# Mutating a minibinder against a bacterial beta helix protein

The target was a bacterial right-handed beta helix domain-containing protein.

Target sequence: MMKEDISIIIKTNWNSENQNFNEIPWDYTPPTFYTAENLQIKSGGRAIIMAGSDNVVRNNTIEVDGRTAVYLYGPRSLVEGNTFIVHMDPRDKAPLPAILKLRDADGSIIRNNRFIVKRSGLFRKKEEEPQAGINLLESKGVVIEGNVFEQVALPVRKDAASTTAESGNTSQGGR

Starting binder sequence: MLEATIELRSSSGEVQTYVILADSPDQDSGSFIELYIEFAGRNFLARARVKDGRLRVKVEEIDPDDD

Folding the sequences together gives this model.
Amino acid sequence: MMKEDISIIIKTNWNSENQNFNEIPWDYTPPTFYTAENLQIKSGGRAIIMAGSDNVVRNNTIEVDGRTAVYLYGPRSLVEGNTFIVHMDPRDKAPLPAILKLRDADGSIIRNNRFIVKRSGLFRKKEEEPQAGINLLESKGVVIEGNVFEQVALPVRKDAASTTAESGNTSQGGR
Amino acid sequence: MLEATIELRSSSGEVQTYVILADSPDQDSGSFIELYIEFAGRNFLARARVKDGRLRVKVEEIDPDDD
């Protein structure tokens, strides 16, 4: 019988010292950014979703089972120095998703990441659509540089509205 | 800079800690971050957003099959 012995402790830094916030004109809305860095995340599904501008995903190790690891919505995201590990079961009937998906992400930078697909078992079924590393939707001026793709069939997928500047990426064992 | 620390601890002594950082408050933004975490064979969703100058965090156990 499963035990219910997991405690969850949440600590935040709420204080009146948010005086910087009170000194900002109320008609000013600065970009909100979130930073996920130096994390070790293991998930049975996706791992991170961020919405907003100027968000940062840096130096994480993210391990997921057959799902998109990270979804980012909004401009000027920075994705750098991460290791993404996706475990694929050839018996899954769902289409293979992208490891990293960006939408409305103009001016984002994806650099110096490792994208790793691991396929269990001896049998590999033919994929109807190749496994993408990075999938871009409606995202212009995205820099993709210095990334390593291991066993990723399609390092970069982009729709007609997306543009990229790609350099220094390497792909090993894909297709 | 706003900071939230999430600590998951099992009765067997396993501990995982996650830190979420957020910049200036955004009172009406749809901005957010979600972390999906497997810990001790169970799955959790941590949701955070900045509201009213505070980084607000909720963590709940989820069924991973709900995707």

Every binding outcome here comes from a prediction, and the structures too were computed rather than measured.

## Strand 3 and the loop before it

The first variant, L35->W in binder strand 3, ranked far lower than the starting design. The leucine had packed against target I48, whereas the tryptophan variant could not be placed reliably on the target. A bulky indole may not fit where the smaller aliphatic side chain sat.

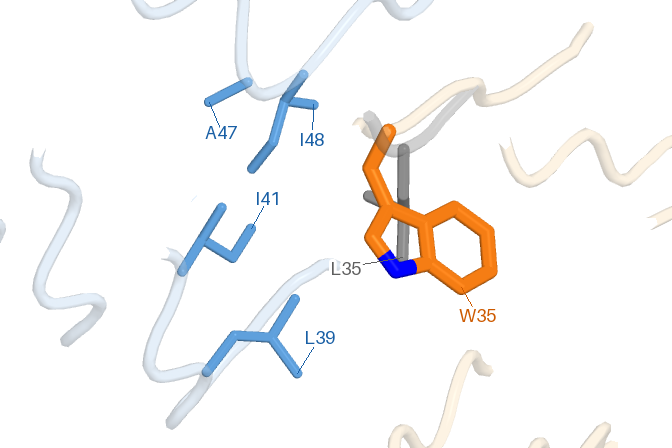
L35->W, with the old side chain in gray, the new one in orange, and target L39, I41, A47 and I48 in blue. In every panel, a dashed line is a polar contact in that particular model; the text counts only contacts that most of the models share.

The loop mutation D23->E left predicted affinity about the same, so the starting design remained the incumbent. Both residues lay against target F33 and shared a backbone hydrogen bond with it, an interaction that need not depend on side-chain length.

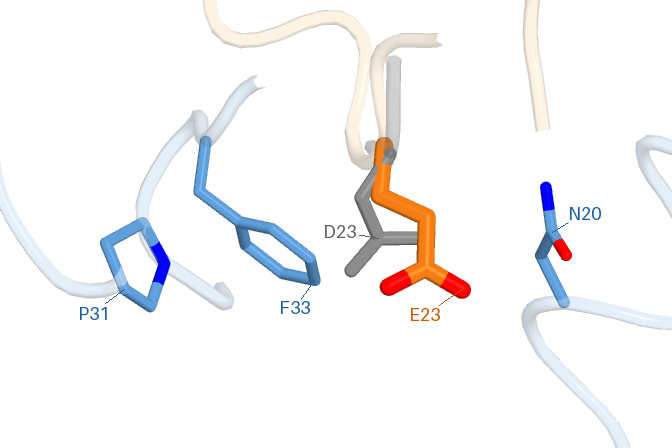
D23->E beside target N20, P31 and F33.

Combining F32->W in strand 3 with R54->S in strand 5 was predicted to impair binding. Binder F32 had packed against target I49 and A51, and binder R54 against target W14. The variant gave no trustworthy pose, and the effects of enlarging one side chain and shortening the other could not be separated.

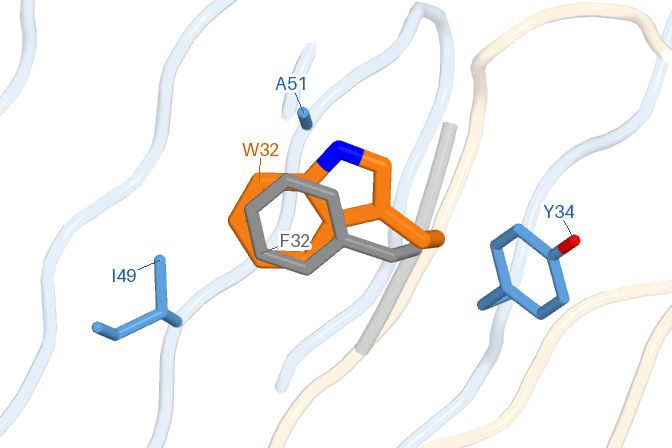
F32->W with target Y34, I49 and A51.

## Side chains on strands 5, 2 and 4

With V59->K in strand 5, predicted affinity increased, and the variant became the incumbent. Like valine, lysine packed against target I8 and I10, plausibly because its long hydrocarbon stem can cover isoleucines while its charge reaches water. Elsewhere, binder N43 gained a hydrogen bond to the backbone of target G44, and other packing contacts came and went, so the benefit may have been indirect.

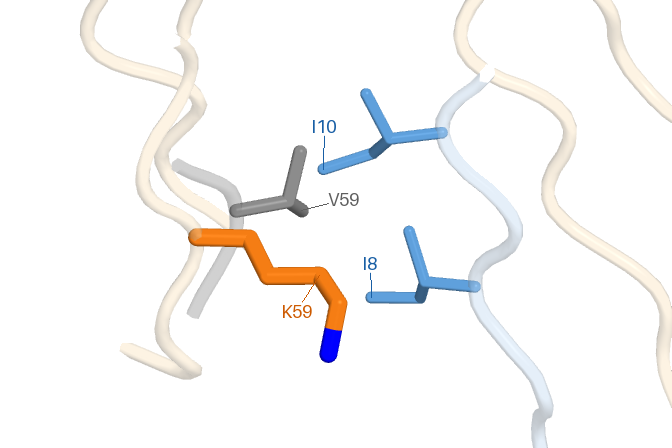
V59->K beside target I8 and I10.

L21->K in strand 2 outperformed the incumbent in silico and was carried forward. The backbone hydrogen bond with target T35 survived, while packing against that threonine gave way to a salt bridge with target E37. Pairing with the nearby acid probably suited this site more than a hydrophobic contact did.

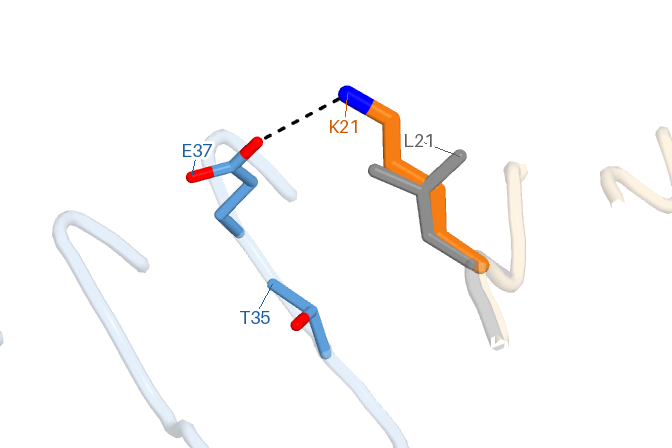
L21->K with target T35 and E37.

N43->T in strand 4 was predicted to impair binding severely. Asparagine had hydrogen-bonded to the backbone of target G44, but threonine made no lasting contact with the target. Although also polar, threonine is shorter and branches near the backbone, and it probably could not reproduce the reach of the amide.

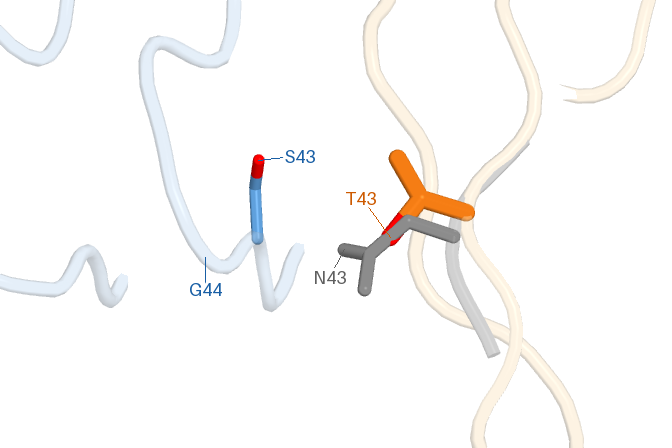
N43->T near target S43 and G44.

## The loop facing target P30

The variant carrying P25->D ranked about level with the incumbent and was not kept. Proline had only grazed target P30, and aspartate rested against target F21 instead. The rigid proline ring appeared dispensable in this loop.

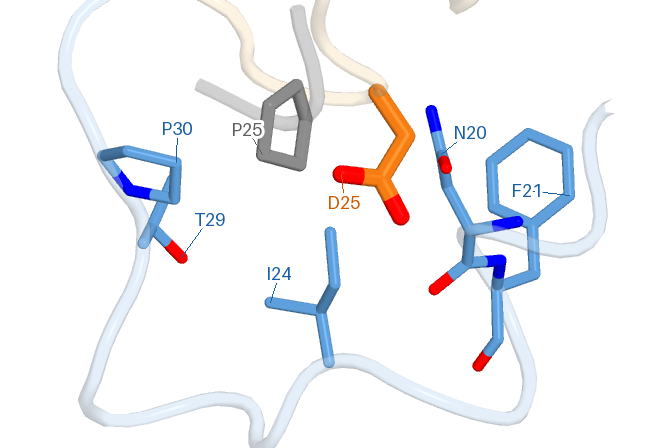
P25->D among target N20, F21, I24, T29 and P30.

Next door, D26->Y ranked higher and joined the incumbent. Tyrosine preserved the backbone hydrogen bond to target T32 and added packing against target P30, while binder Y18 gained contact with target L39. Aromatic rings often stack favorably on proline, which may explain the gain.

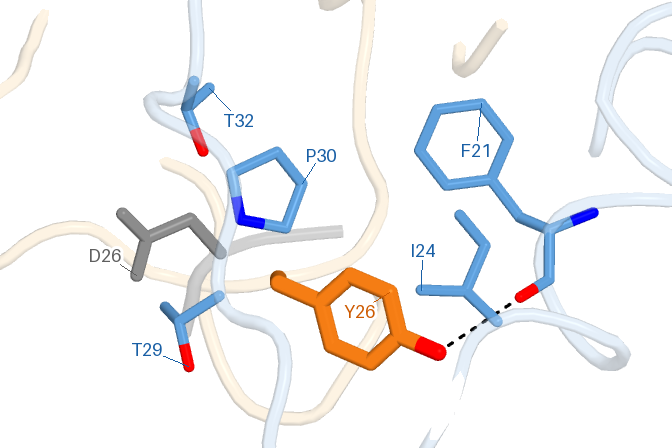
D26->Y with target F21, I24, T29, P30 and T32.

## The target's N-terminal segment and the patch around its I41

Predicted affinity decreased sharply with F44->D in strand 4. Phenylalanine had covered target I6 and I8, whereas aspartate held no consistent contact, and the pose shifted. Binder R42 also lost its hydrogen bond to the backbone of target E4, and binder K59 its packing against target I10. A small charged group was presumably a poor partner for this hydrophobic surface.

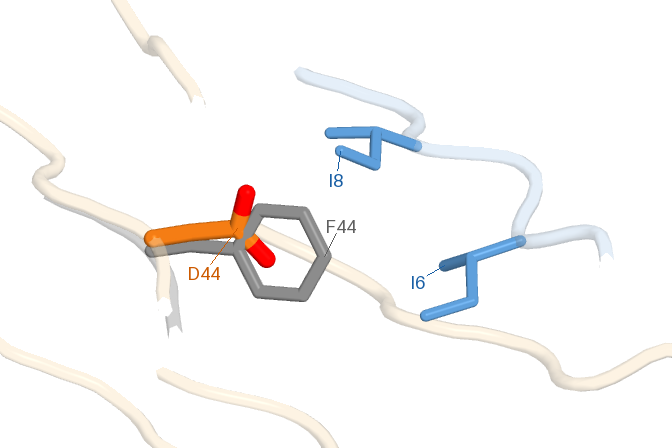
F44->D beside target I6 and I8.

L2->Y in strand 1 made little difference to the ranking and was set aside. Leucine had leaned on target W14, while tyrosine lay against target N15 and N18. This end of the binder seemed able to trade one surface for another at little cost.

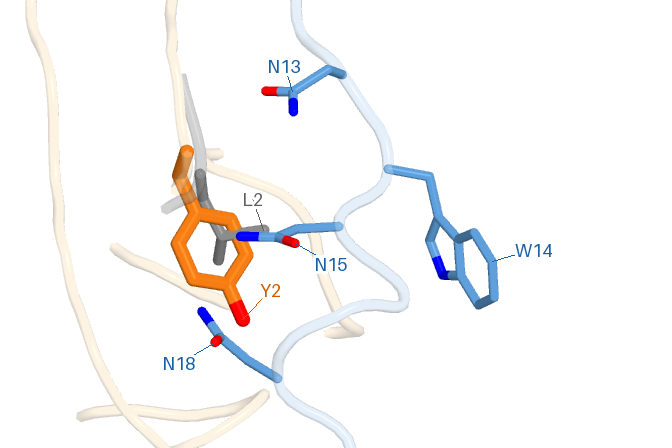
L2->Y with target N13, W14, N15 and N18.

Together, Y18->H in strand 2 and A48->R in strand 4 greatly underperformed in silico. Binder Y18 had packed against target L39 and I41, and binder A48 had just brushed target Y34. No dependable pose emerged for the variant. Reduced hydrophobic cover from histidine, crowding from arginine, or both could have been responsible.

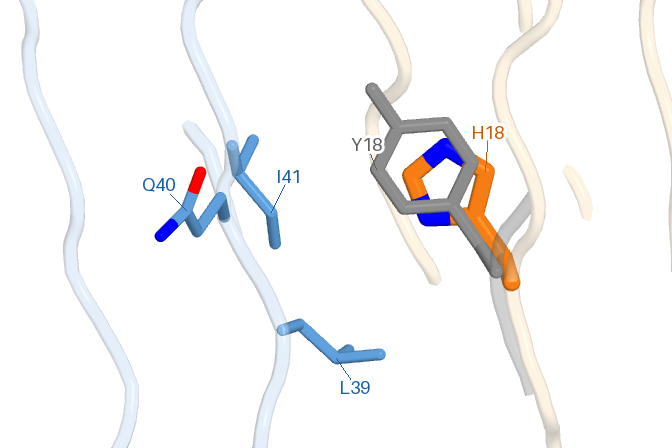
Y18->H, with the variant laid onto the earlier design's pose, near target L39, Q40 and I41.

I6->V in binder strand 1 left predicted binding essentially unchanged, and the incumbent stood. Isoleucine had made only glancing contact with target I8, I9 and I10, while valine settled against target I10. Both are hydrophobic and favor strands, which may explain why either served.

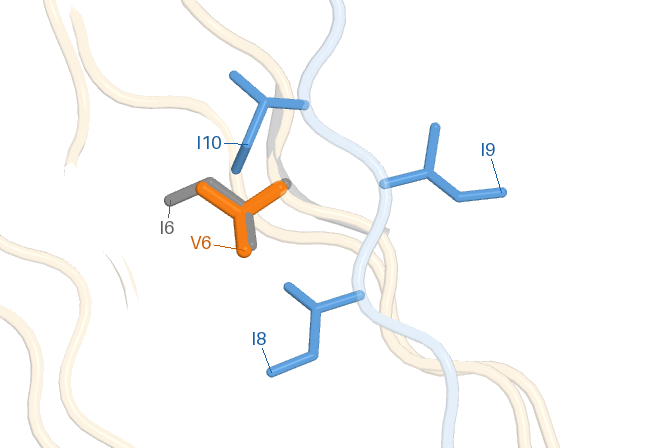
Binder I6->V beside target I8, I9 and I10.

## The ends of strand 3 and the adjoining loop

F32->W, now tested alone, ranked lower than the incumbent. Tryptophan retained the packing against target I49 and A51 and the backbone hydrogen bond with the latter, so the local contacts did not explain the drop. Farther away, binder Y18 lost contact with target L39. The mutation was unfavorable by itself in this background, but the effect of R54->S remained unknown.

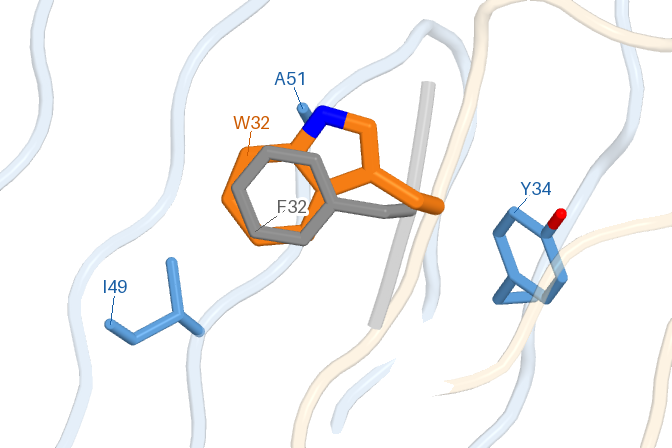
F32->W beside target Y34, I49 and A51.

In the loop, S24->D decreased predicted affinity. Serine had nestled against target F21, whereas aspartate scarcely reached target Q19. A carboxylate is costly to strip of water and may have been harder to accommodate beside an aromatic ring than a small hydroxyl.

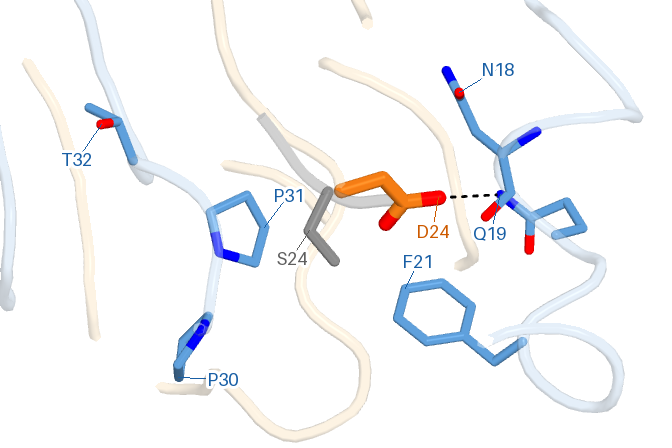
S24->D among target N18, Q19, F21, P30, P31 and T32.

A variant pairing D28->E in the loop with E38->Q in strand 3 underperformed in silico. Binder D28 had only skimmed target P31 and T32, while the longer glutamate packed against target F33 and hydrogen-bonded to target S53. Binder Q38 kept the backbone bond with target K42 but stopped packing against it. Removing a negative charge beside that lysine may have outweighed the new loop contacts, though neither mutation was tested alone.

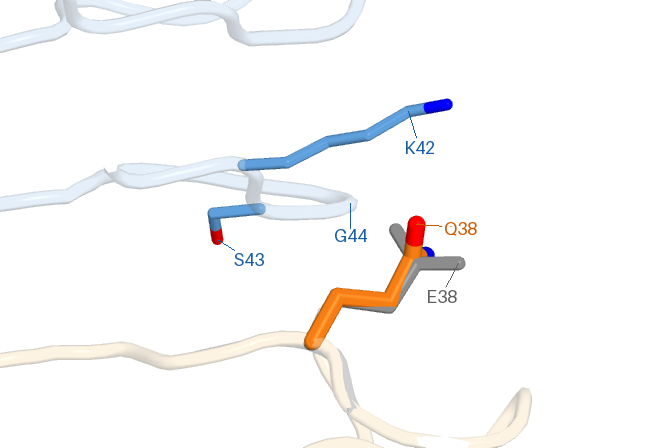
E38->Q with target K42, S43 and G44.

Y26->I in the loop, together with R42->A in strand 4, ranked much lower. Isoleucine kept little of the tyrosine's contact with target P30 and lost the backbone hydrogen bond to target T32. Alanine gave up the arginine's hydrogen bond to the backbone of target E4 and most of its packing against target I6. Either loss could have mattered, and removing a positive charge near target K3 apparently did not compensate.

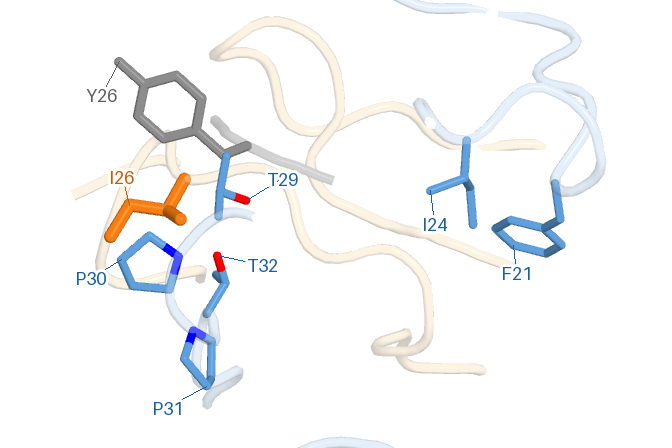
Y26->I among target F21, I24, T29, P30, P31 and T32.

## The surfaces around target Y34 and I10

A22->K in strand 2 and E34->A in strand 3 were jointly predicted to improve binding, and both entered the incumbent. Binder A22 had packed against target Y34. Lysine kept that contact and also reached target T32, packing against it and hydrogen-bonding to its backbone. Binder A34 simply retained the glutamate's backbone bond with target I49. The lysine's reach offers a plausible explanation, but the credit belongs to the pair.

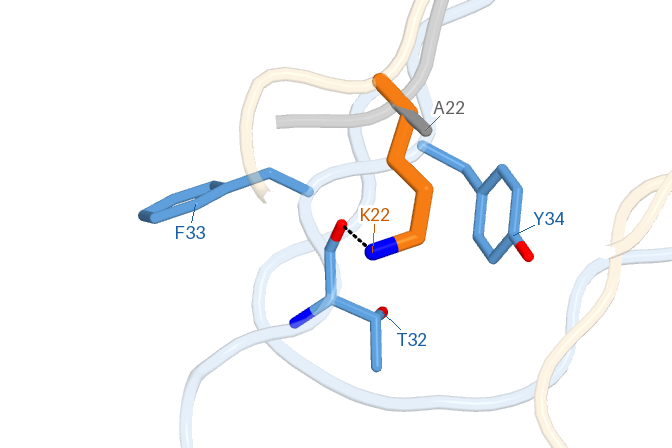
A22->K beside target T32, F33 and Y34.

With the reversion K59->V, predicted affinity decreased, so lysine stayed. Both residues again packed against target I8 and I10, but binder M1 lost a backbone hydrogen bond to target N13, and binder I6 lost its packing against target I10. Lysine was thus preferred in both backgrounds, for reasons its own contacts did not reveal.

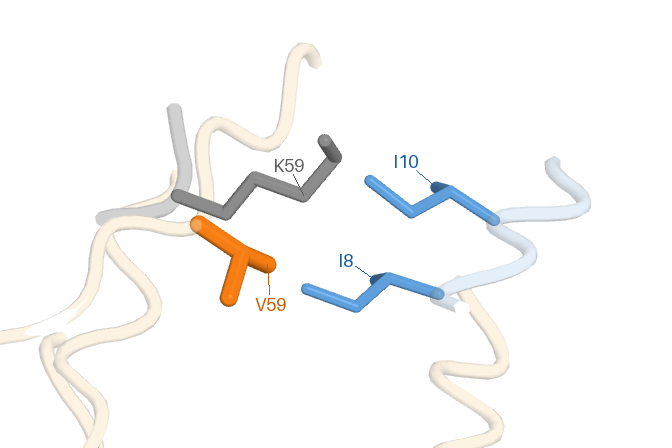
K59->V with target I8 and I10.

## The whole interface

The best design carried L21->K, A22->K, D26->Y, E34->A and V59->K. It ranked far higher than the start, and its interface was predicted with confidence.

Final binder sequence: MLEATIELRSSSGEVQTYVIKKDSPYQDSGSFIALYIEFAGRNFLARARVKDGRLRVKKEEIDPDDD

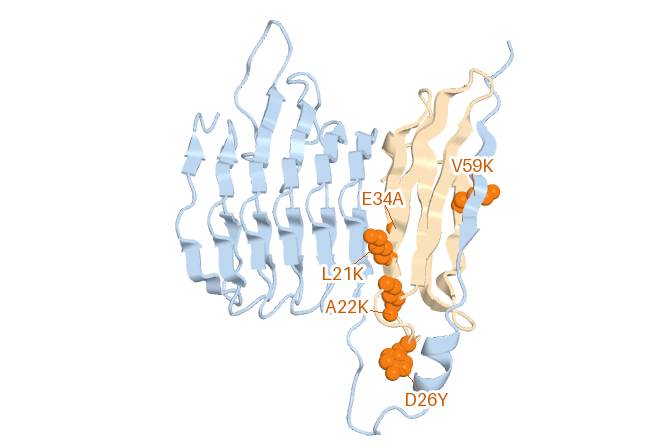
The final complex, with the target in pale blue, the binder in pale orange, and side chains that differ from the start as orange spheres.

The predictions favored a binder whose strands 1, 2 and 3 paired with the target backbone while nonpolar or aromatic side chains covered its isoleucines: binder F44 on target I6 and I8, binder L35 on target I48, binder F32 on target I49, and probably binder Y18 on target I41. Around this core, they favored lysine at binder position 21 facing target E37, tyrosine at 26 over target P30, asparagine at 43 reaching target G44, and lysine at 59. Support for binder K22, A34, E38 and R42 came only from paired mutations, while binder positions 2, 6, 23 and 25 tolerated the substitutions tried.

The predictions argued against tryptophan at binder position 32 or 35, aspartate at 24 or 44, and threonine at 43. Overall, they favored preserving the size and character of the hydrophobic core and adding complementary contacts around it.